Designing a minibinder against a bacterial LpdD-like protein

A surface that mixes acidic, basic and nonpolar side chains poses an awkward problem: a binder must cover the greasy parts while compensating the polar groups it strips of water. This site on a bacterial LpdD-like chaperone-like domain-containing protein was such a surface, spread over helices, strands and loops.

Target sequence: MQTPPINPETKTIVVKNGEGRYQITLTATLTGNGIIAQLLGGEKPHVGGVVLSVPRPSLTGEGISCDTWILPVPGHKDVEAARPVAEMICRVTQQTTVVAAGIHINQAENWELEIILNNCLAAAREMIDRSHCPKNH

The starting design, a helical minibinder of 83 residues: NSEKEFEEMKKILKKLASEAIDEYLANGGTDRSADAMEYLAIKIFKKLGLKIKSKDERELFDYAVDSLLAAIALRILRSNNSQ

Computed backbone of the complex, before any changes:
């Protein structure tokens, strides 16, 4: 019987991006076969949905693409920020990626939604860099 | 020199991705898959005369795809915004 591996694949990275009511926290746990992440932020973090992205060879070009499934909590649309985050992480790291998301800003205006999305993606890029996963290059 | 050119190309790709999503949605596009965004990125590369031959070019292509994914997500968030 093999002993349980004690590998560096189990690593948690916490990235904070943005300020005040626009702050996003991405907490990502690297596992042996994928990344499990939480994308929380705004004024009232909660559970708004889950996104799963699974890497596969691209159908339209070379390299790695992904298949994605979204399970929104009914009435919540903030999971739409999680989708590009999961797809970016999945494609770039070639890792199966789960992102649970809960971002809430009271009465958000369209320009505030853009700030939030940019903060989410910046957090994802920083997490990817700190993961040291082989890049899809 | 080449690093500056690389970063300037990223800025161009981000702008073109935003414009491509605007056109895509205006023309009735509904497919938000990574493959659909890759297709749009290929069209952007053709407009710019870019190929995918080097690691830098592949990185730029991936950046274009990510920019397109981000741009369509923003448009969906804005269209669904009821505030």
């Amino acid at each position: 019987m093999q002993t349980p591996p004690i590998n560096p694949e189990t690593k948690t990275i916490v990235v904070k991006n943005g300020e005040g009511r626009y702050q996003i926290t991405l907490t990502a746990t690297l596992t042996g076969n994928g990344i499990i992440a939480q994308l929380l932020g705004g004024e009232k973090p909660h559970v708004g949905g889950v996104v799963l992205s699974v890497p596969r060879p691209s159908l339209t070009g070379e390299g790695i693409s992904c298949d994605t499934w979204i399970l929104p909590v009914p009435g919540h649309k903030d999971v739409e920020a999680a989708r590009p985050v999961a797809e970016m992480i999945c494609r770039v790291t070639q890792q199966t990626t789960v992102v649970a998301a809960g971002i809430h800003i009271n009465q958000a205006e369209n320009w505030e939604l853009e700030i939030i999305l940019n903060n989410c993606l910046a957090a994802a890029r920083e997490m990817i860099d700190r993961s040291h996963c082989p890049k899809n290059h | 020199n080449s690093e500056k050119e690389f970063e300037e190309m990223k800025k161009i790709l981000k702008k073109l991705a935003s414009e491509a999503i605007d056109e895509y949605l205006a023309n009735g596009g509904t497919d938000r898959s990574a493959d659909a965004m890759e297709y749009l990125a290929i069209k952007i590369f053709k407009k710019l005369g870019l190929k995918i031959k080097s690691k830098d070019e592949r990185e730029l292509f991936d950046y274009a795809v990510d920019s397109l994914l981000a741009a369509i997500a923003l448009r969906i968030l804005r269209s669904n915004n009821s505030q």

All structures here were modelled, so every effect on binding should be read as a prediction rather than a measurement. Each variant was made from, and compared with, the current lead, meaning the best design up to that point.

The first variant, D35Y+R58K, was predicted to bind worse than the start. On binder helix 2, tyrosine kept D35's contact with target L59 but could not replace its salt bridge to R56. On helix 3, lysine lost R58's hydrogen bond to the target E62 backbone and only grazed H137. Either loss could have been responsible.

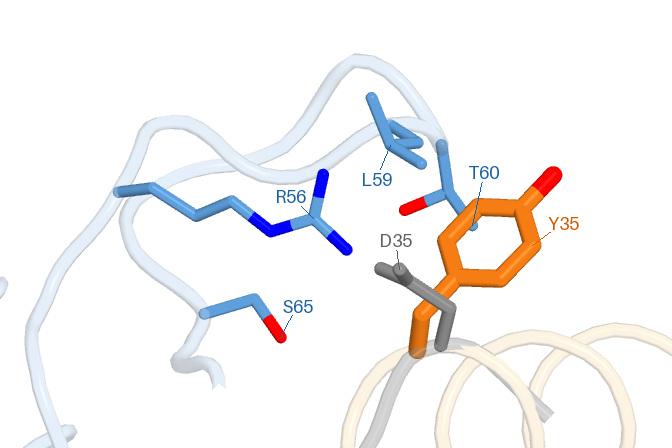
The D35Y swap beside target R56, L59, T60 and S65, with the old side chain gray, the new one orange and target residues blue. Each close-up shows one of several predicted models, with close polar atoms joined by dashes; the text follows the consensus of the predictions, so the two can differ.

A34S+V65A was predicted to be deleterious. Serine on helix 2 turned a marginal contact into hydrogen bonds with target E87 and the C66 backbone, while alanine on helix 3 gave up most of valine's contact with target R91. The lost packing may have outweighed the new bonds, which must compete with water.

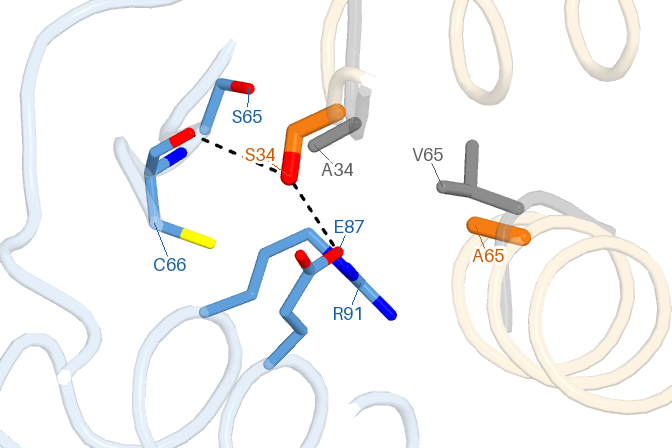
A34S and V65A with target S65, C66, E87 and R91.

E38Y+L69Y was predicted to weaken binding greatly. On helix 2, Y38 lay against target S58, I64, S65 and R91 and bonded to the I64 backbone, but glutamate's hydrogen bonds to S58 and T60 vanished. On helix 3, Y69 kept target E87 and lost P84. Binder R58 also lost its backbone partner, suggesting that the bulky rings disturbed the fit.

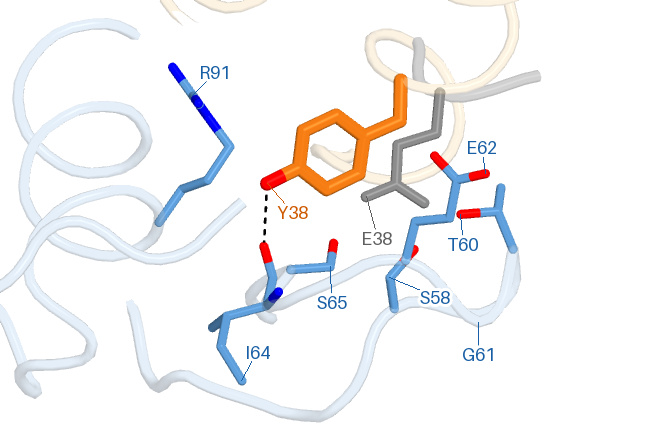
E38Y among target S58, T60, I64, S65 and R91.

A73S+R78I, both on helix 3, was predicted to be beneficial and became the current lead. Serine preserved alanine's contact with target P84 and added a hydrogen bond to the target E80 backbone. Isoleucine stayed against target N110 but gave up arginine's salt bridge to E114. A small hydroxyl reaching the backbone plausibly helped, although neither swap was tested alone.

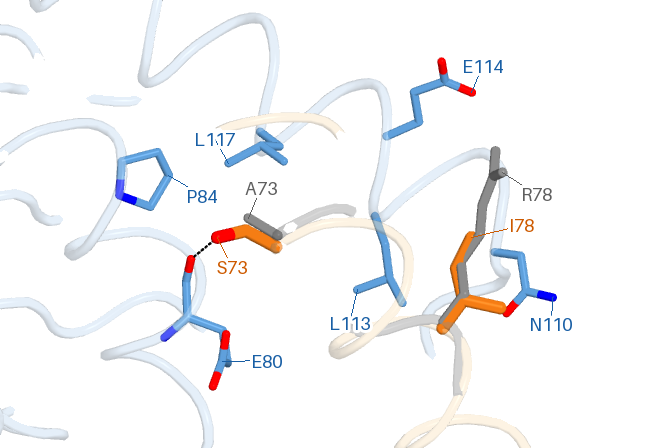
A73S and R78I with target E80, P84, N110 and E114.

D62S+L74K was predicted to be neutral, leaving the lead unchanged. On helix 3, serine replaced the salt bridge to target R91 with a hydrogen bond. Lysine left leucine's partners, target L113 and E114, for L117, while binder I78 picked up E114. These exchanges may have roughly balanced.

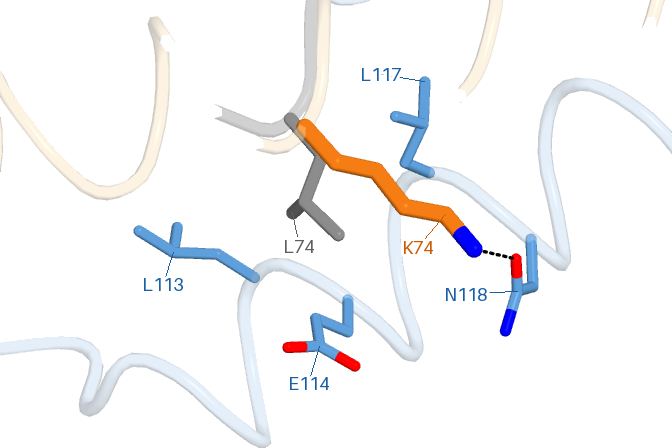
L74K near target L113, E114, L117 and N118.

L69N+N81F was predicted to be tolerated, with no clear gain, and was not kept. Leucine had simply rested against target E87, whereas N69 hydrogen bonded to it and touched P84. Near the end of helix 3, phenylalanine contacted target K77 and L113 but sacrificed N81's hydrogen bonds to target N110 and the A108 backbone. A gain at one position could have masked a loss at the other.

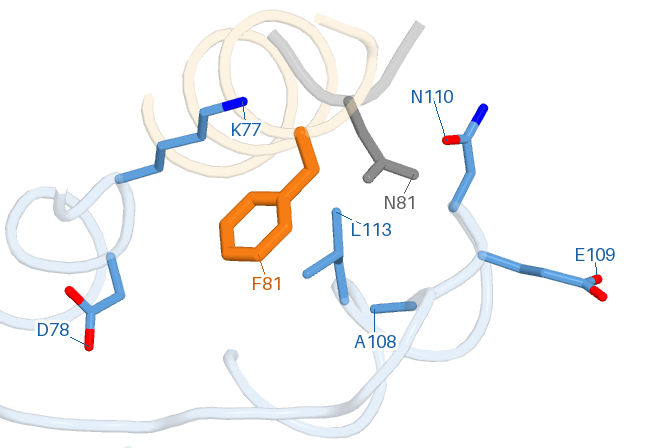
N81F with target K77, A108, N110 and L113.

For K55N+S73H, the prediction was weaker binding. Position 55 on helix 3 went from no stable contact to brushing target H137. Histidine lay against target R83 and P84 and hydrogen bonded to E80, but serine's bond to that residue's backbone was gone. Binder R32 also lost its packing against target R83, so the ring may have crowded this spot.

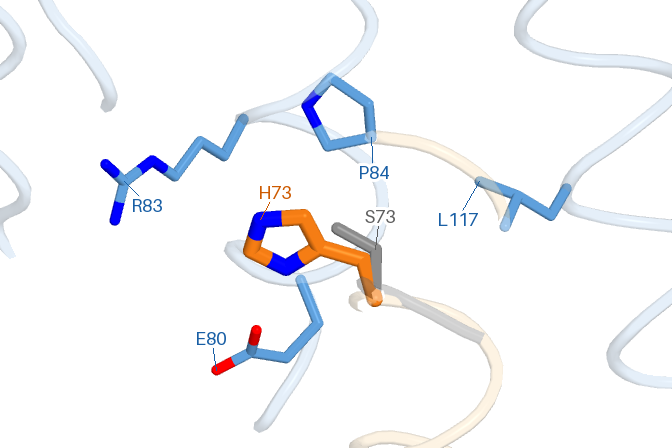
S73H beside target E80, R83, P84 and L117.

L69Q+N80E was predicted to strengthen binding, and both swaps joined the lead. Where leucine had touched only target E87, glutamine stretched along R83, P84 and E87 and hydrogen bonded to the last. Its methylenes and amide tip seemed suited to this mixed patch. The binder's new E80, late in helix 3, kept asparagine's contact with target K77 and may have added charge attraction. Elsewhere, binder K14 gained a hydrogen bond to target N118.

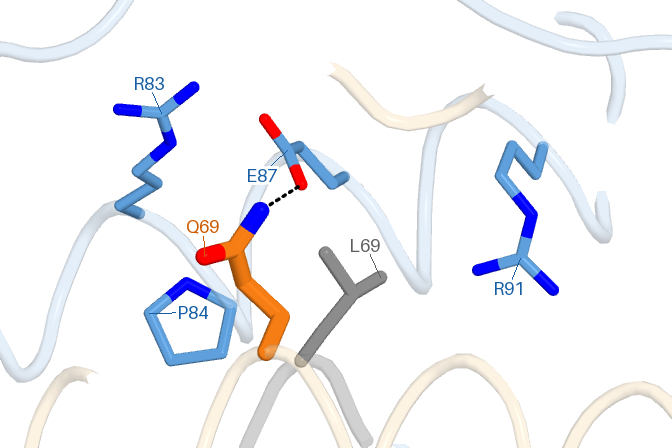
L69Q with target R83, P84, E87 and R91.

S18D+D66V+S82N was predicted to be advantageous and was carried forward whole. On helix 3, valine gave up aspartate's salt bridge to target R91 but offered M88 a nonpolar neighbour, while position 82, previously unengaged, gained a hydrogen bond to target N110. Position 18 on helix 1 had no lasting target contact before or after, although nearby K14 traded target N118 for a salt bridge with E114. The credit could not be assigned to any single swap.

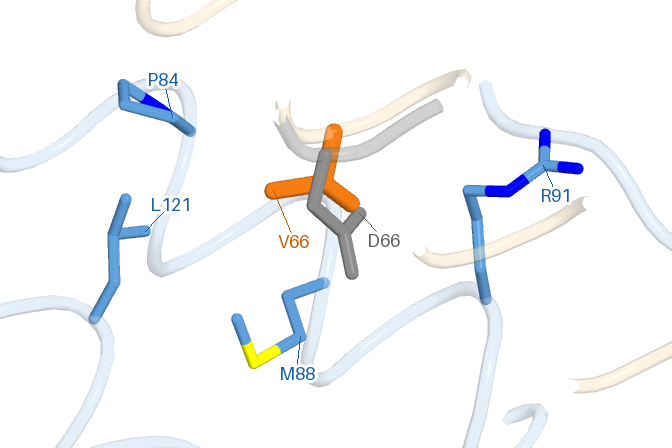
D66V near target P84, M88, R91 and L121.

R32A+S33G+V66S was predicted to be severely damaging. In the binder loop before helix 2, alanine kept the main-chain hydrogen bond to target R83 but lost arginine's packing there and its salt bridge to target E80. Position 33 remained marginal, and S66 scarcely reached target M88, which valine had covered. Removing an ion pair and a nonpolar contact together probably cost too much.

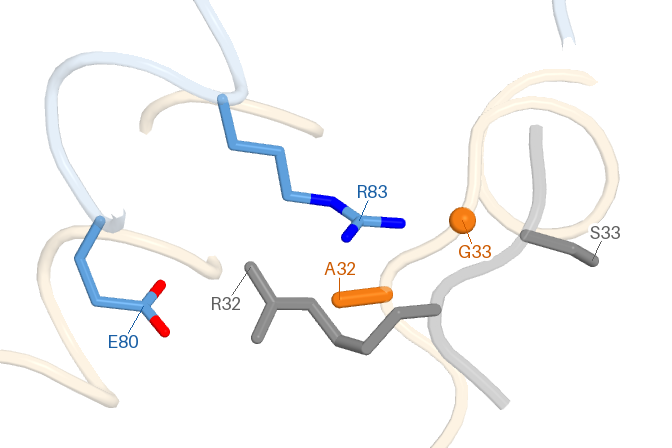
R32A and S33G beside target E80 and R83.

D35E+F61L+S73A was predicted to bind far worse. Glutamate retained aspartate's contacts with target R56, L59 and T60, and leucine on helix 3 lost only a faint touch on target R91. Alanine, however, removed serine's hydrogen bonds to the backbone and side chain of target E80. Binder A34, E38 and R58 lost contacts too, perhaps because the longer acid shifted the fit.

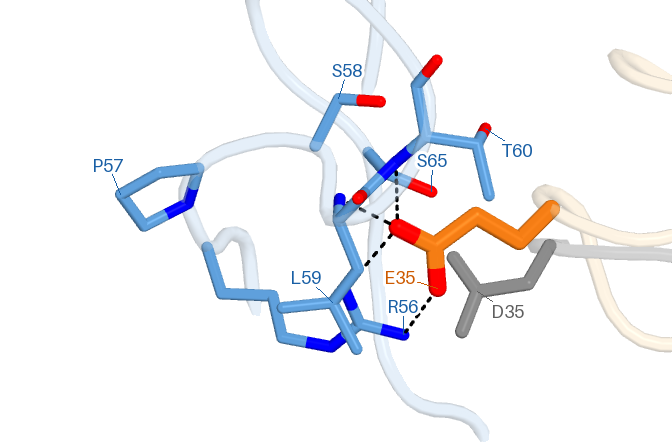
D35E with target R56, S58, L59, T60 and S65.

A large loss of binding was predicted for E38N+Q69Y+S73N. The shorter, neutral N38 hydrogen bonded to target S58 and R91, but lacked glutamate's bonds to T60 and S65 and its salt bridge with R91. Tyrosine lost glutamine's hydrogen bond to target E87 and its contact with R83, and N73 touched target P84 instead of bonding to E80. Polar groups evidently needed the proper reach and geometry, though the swaps' separate costs were unknown.

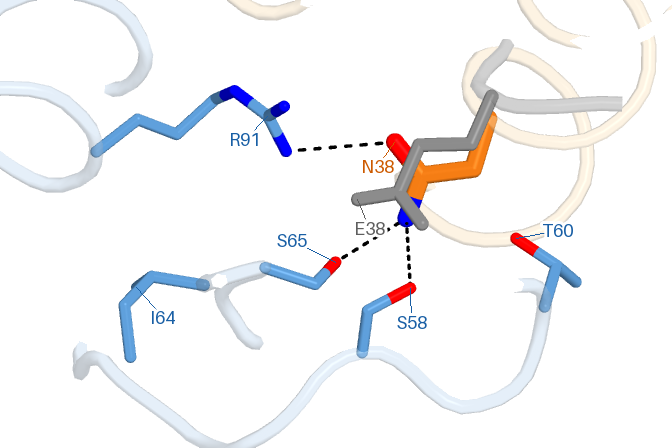
E38N among target S58, T60, I64, S65 and R91.

R32Y+D35E was predicted to be strongly deleterious. Like alanine earlier, tyrosine kept only the main-chain bond to target R83, forfeiting the salt bridge to target E80. E35 held target R56 and added hydrogen bonds to L59, T60 and S65, but binder E38 lost its own bond to T60. The new bonds apparently could not offset the missing arginine, or came at a neighbour's expense.

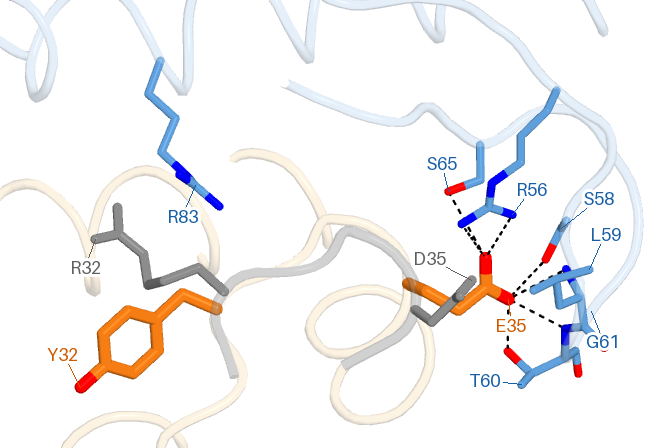
D35E and R32Y with target R56, L59, T60, S65 and R83.

L74M+I76F+I78K, all on helix 3, was predicted to weaken binding. Each position kept its partners, while methionine added target L117 and F76 made a main-chain hydrogen bond to target K77. Binder E80 gained a salt bridge to that lysine, but other contacts slipped, including binder N82's bond to target N110. These mixed changes did not clearly explain the result.

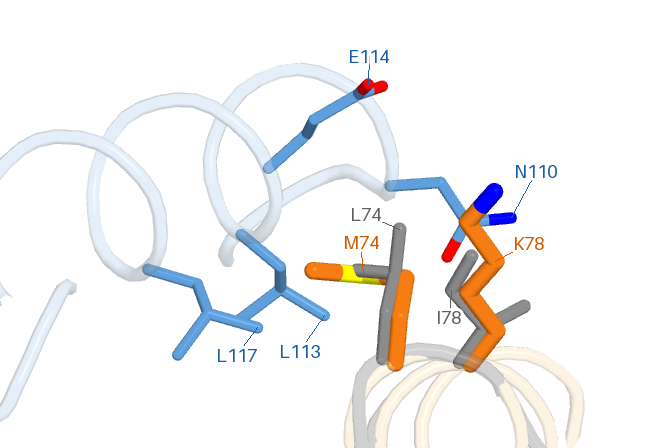
L74M and I78K near target N110, L113, E114 and L117.

With D62S+Q69L, the design was predicted to bind worse. Serine lost the salt bridge to target R91, this time without a hydrogen bond in its place. Leucine still met target P84 and E87, but lacked glutamine's bond to E87 and contact with R83. Since D62S had appeared in a neutral variant, suspicion leaned toward Q69L, although the surrounding sequence differed.

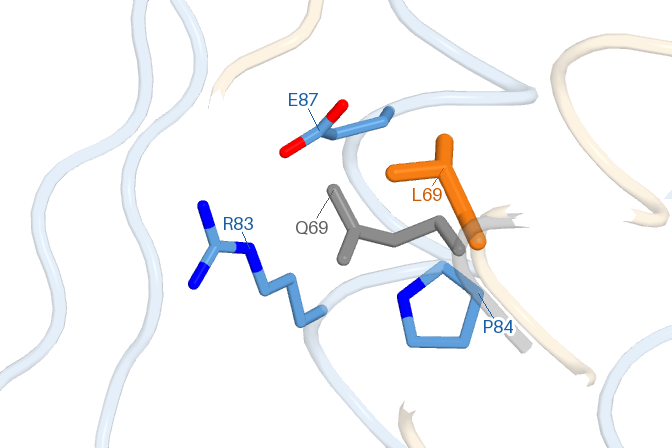
Q69L beside target R83, P84 and E87.

Q69A+S73A was predicted to be damaging. A69 hardly reached target P84 and E87, and A73 rested on P84 without serine's bonds to target E80. Alanine favours helices, so the loss more likely reflected missing interface contacts than a less stable helix 3.

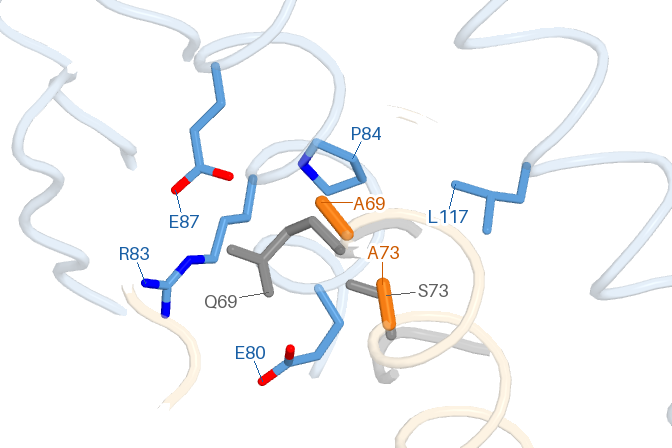
S73A and Q69A with target E80, R83, P84 and E87.

The best design overall was the ninth variant, which had accumulated S18D+D66V+L69Q+A73S+R78I+N80E+S82N. It was predicted to bind far better than the start, and its interface was modelled with confidence.

Final sequence: NSEKEFEEMKKILKKLADEAIDEYLANGGTDRSADAMEYLAIKIFKKLGLKIKSKDERELFDYAVVSLQAAISLRILISENNQ

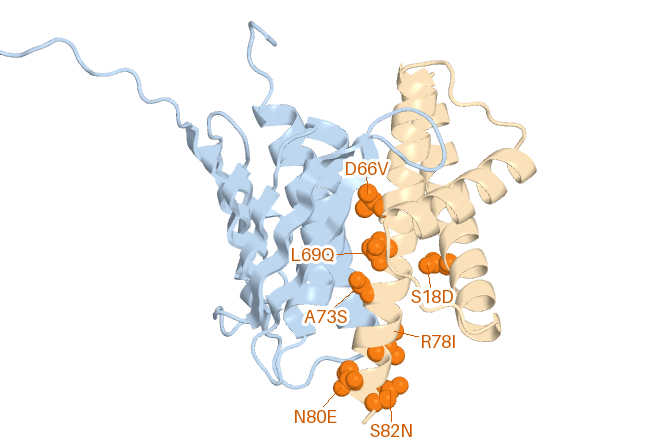
The whole final complex, with the target pale blue, the binder pale orange and side chains that differ from the start as orange spheres.

The predictions favoured keeping the charged anchors of the binder's loop and helix 2: R32 paired with target E80, D35 with target R56, and E38 with target S58, T60, S65 and R91. In the middle of helix 3, they favoured glutamine at 69, lying across target R83 and P84 to bond with E87, and a small serine at 73, bonding to the target E80 backbone.

Around these, the favoured design placed nonpolar V65 against target R91, V66 against target M88, L74 against target L113 and I78 against target N110. At the helix end, binder E80 met target K77, and asparagines at 81 and 82 hydrogen bonded to target N110. Binder positions 62, 74 and 81 showed some tolerance for change.

Because swaps always came in groups, these preferences remained inferences. The predictions argued against replacing binder R32, lengthening or neutralizing the acid at 35, neutralizing E38, placing aromatic rings at 38 or 69, and enlarging S73 or removing its hydroxyl. Extra contacts were no guarantee of better predicted binding, particularly when they displaced established hydrogen bonds and salt bridges.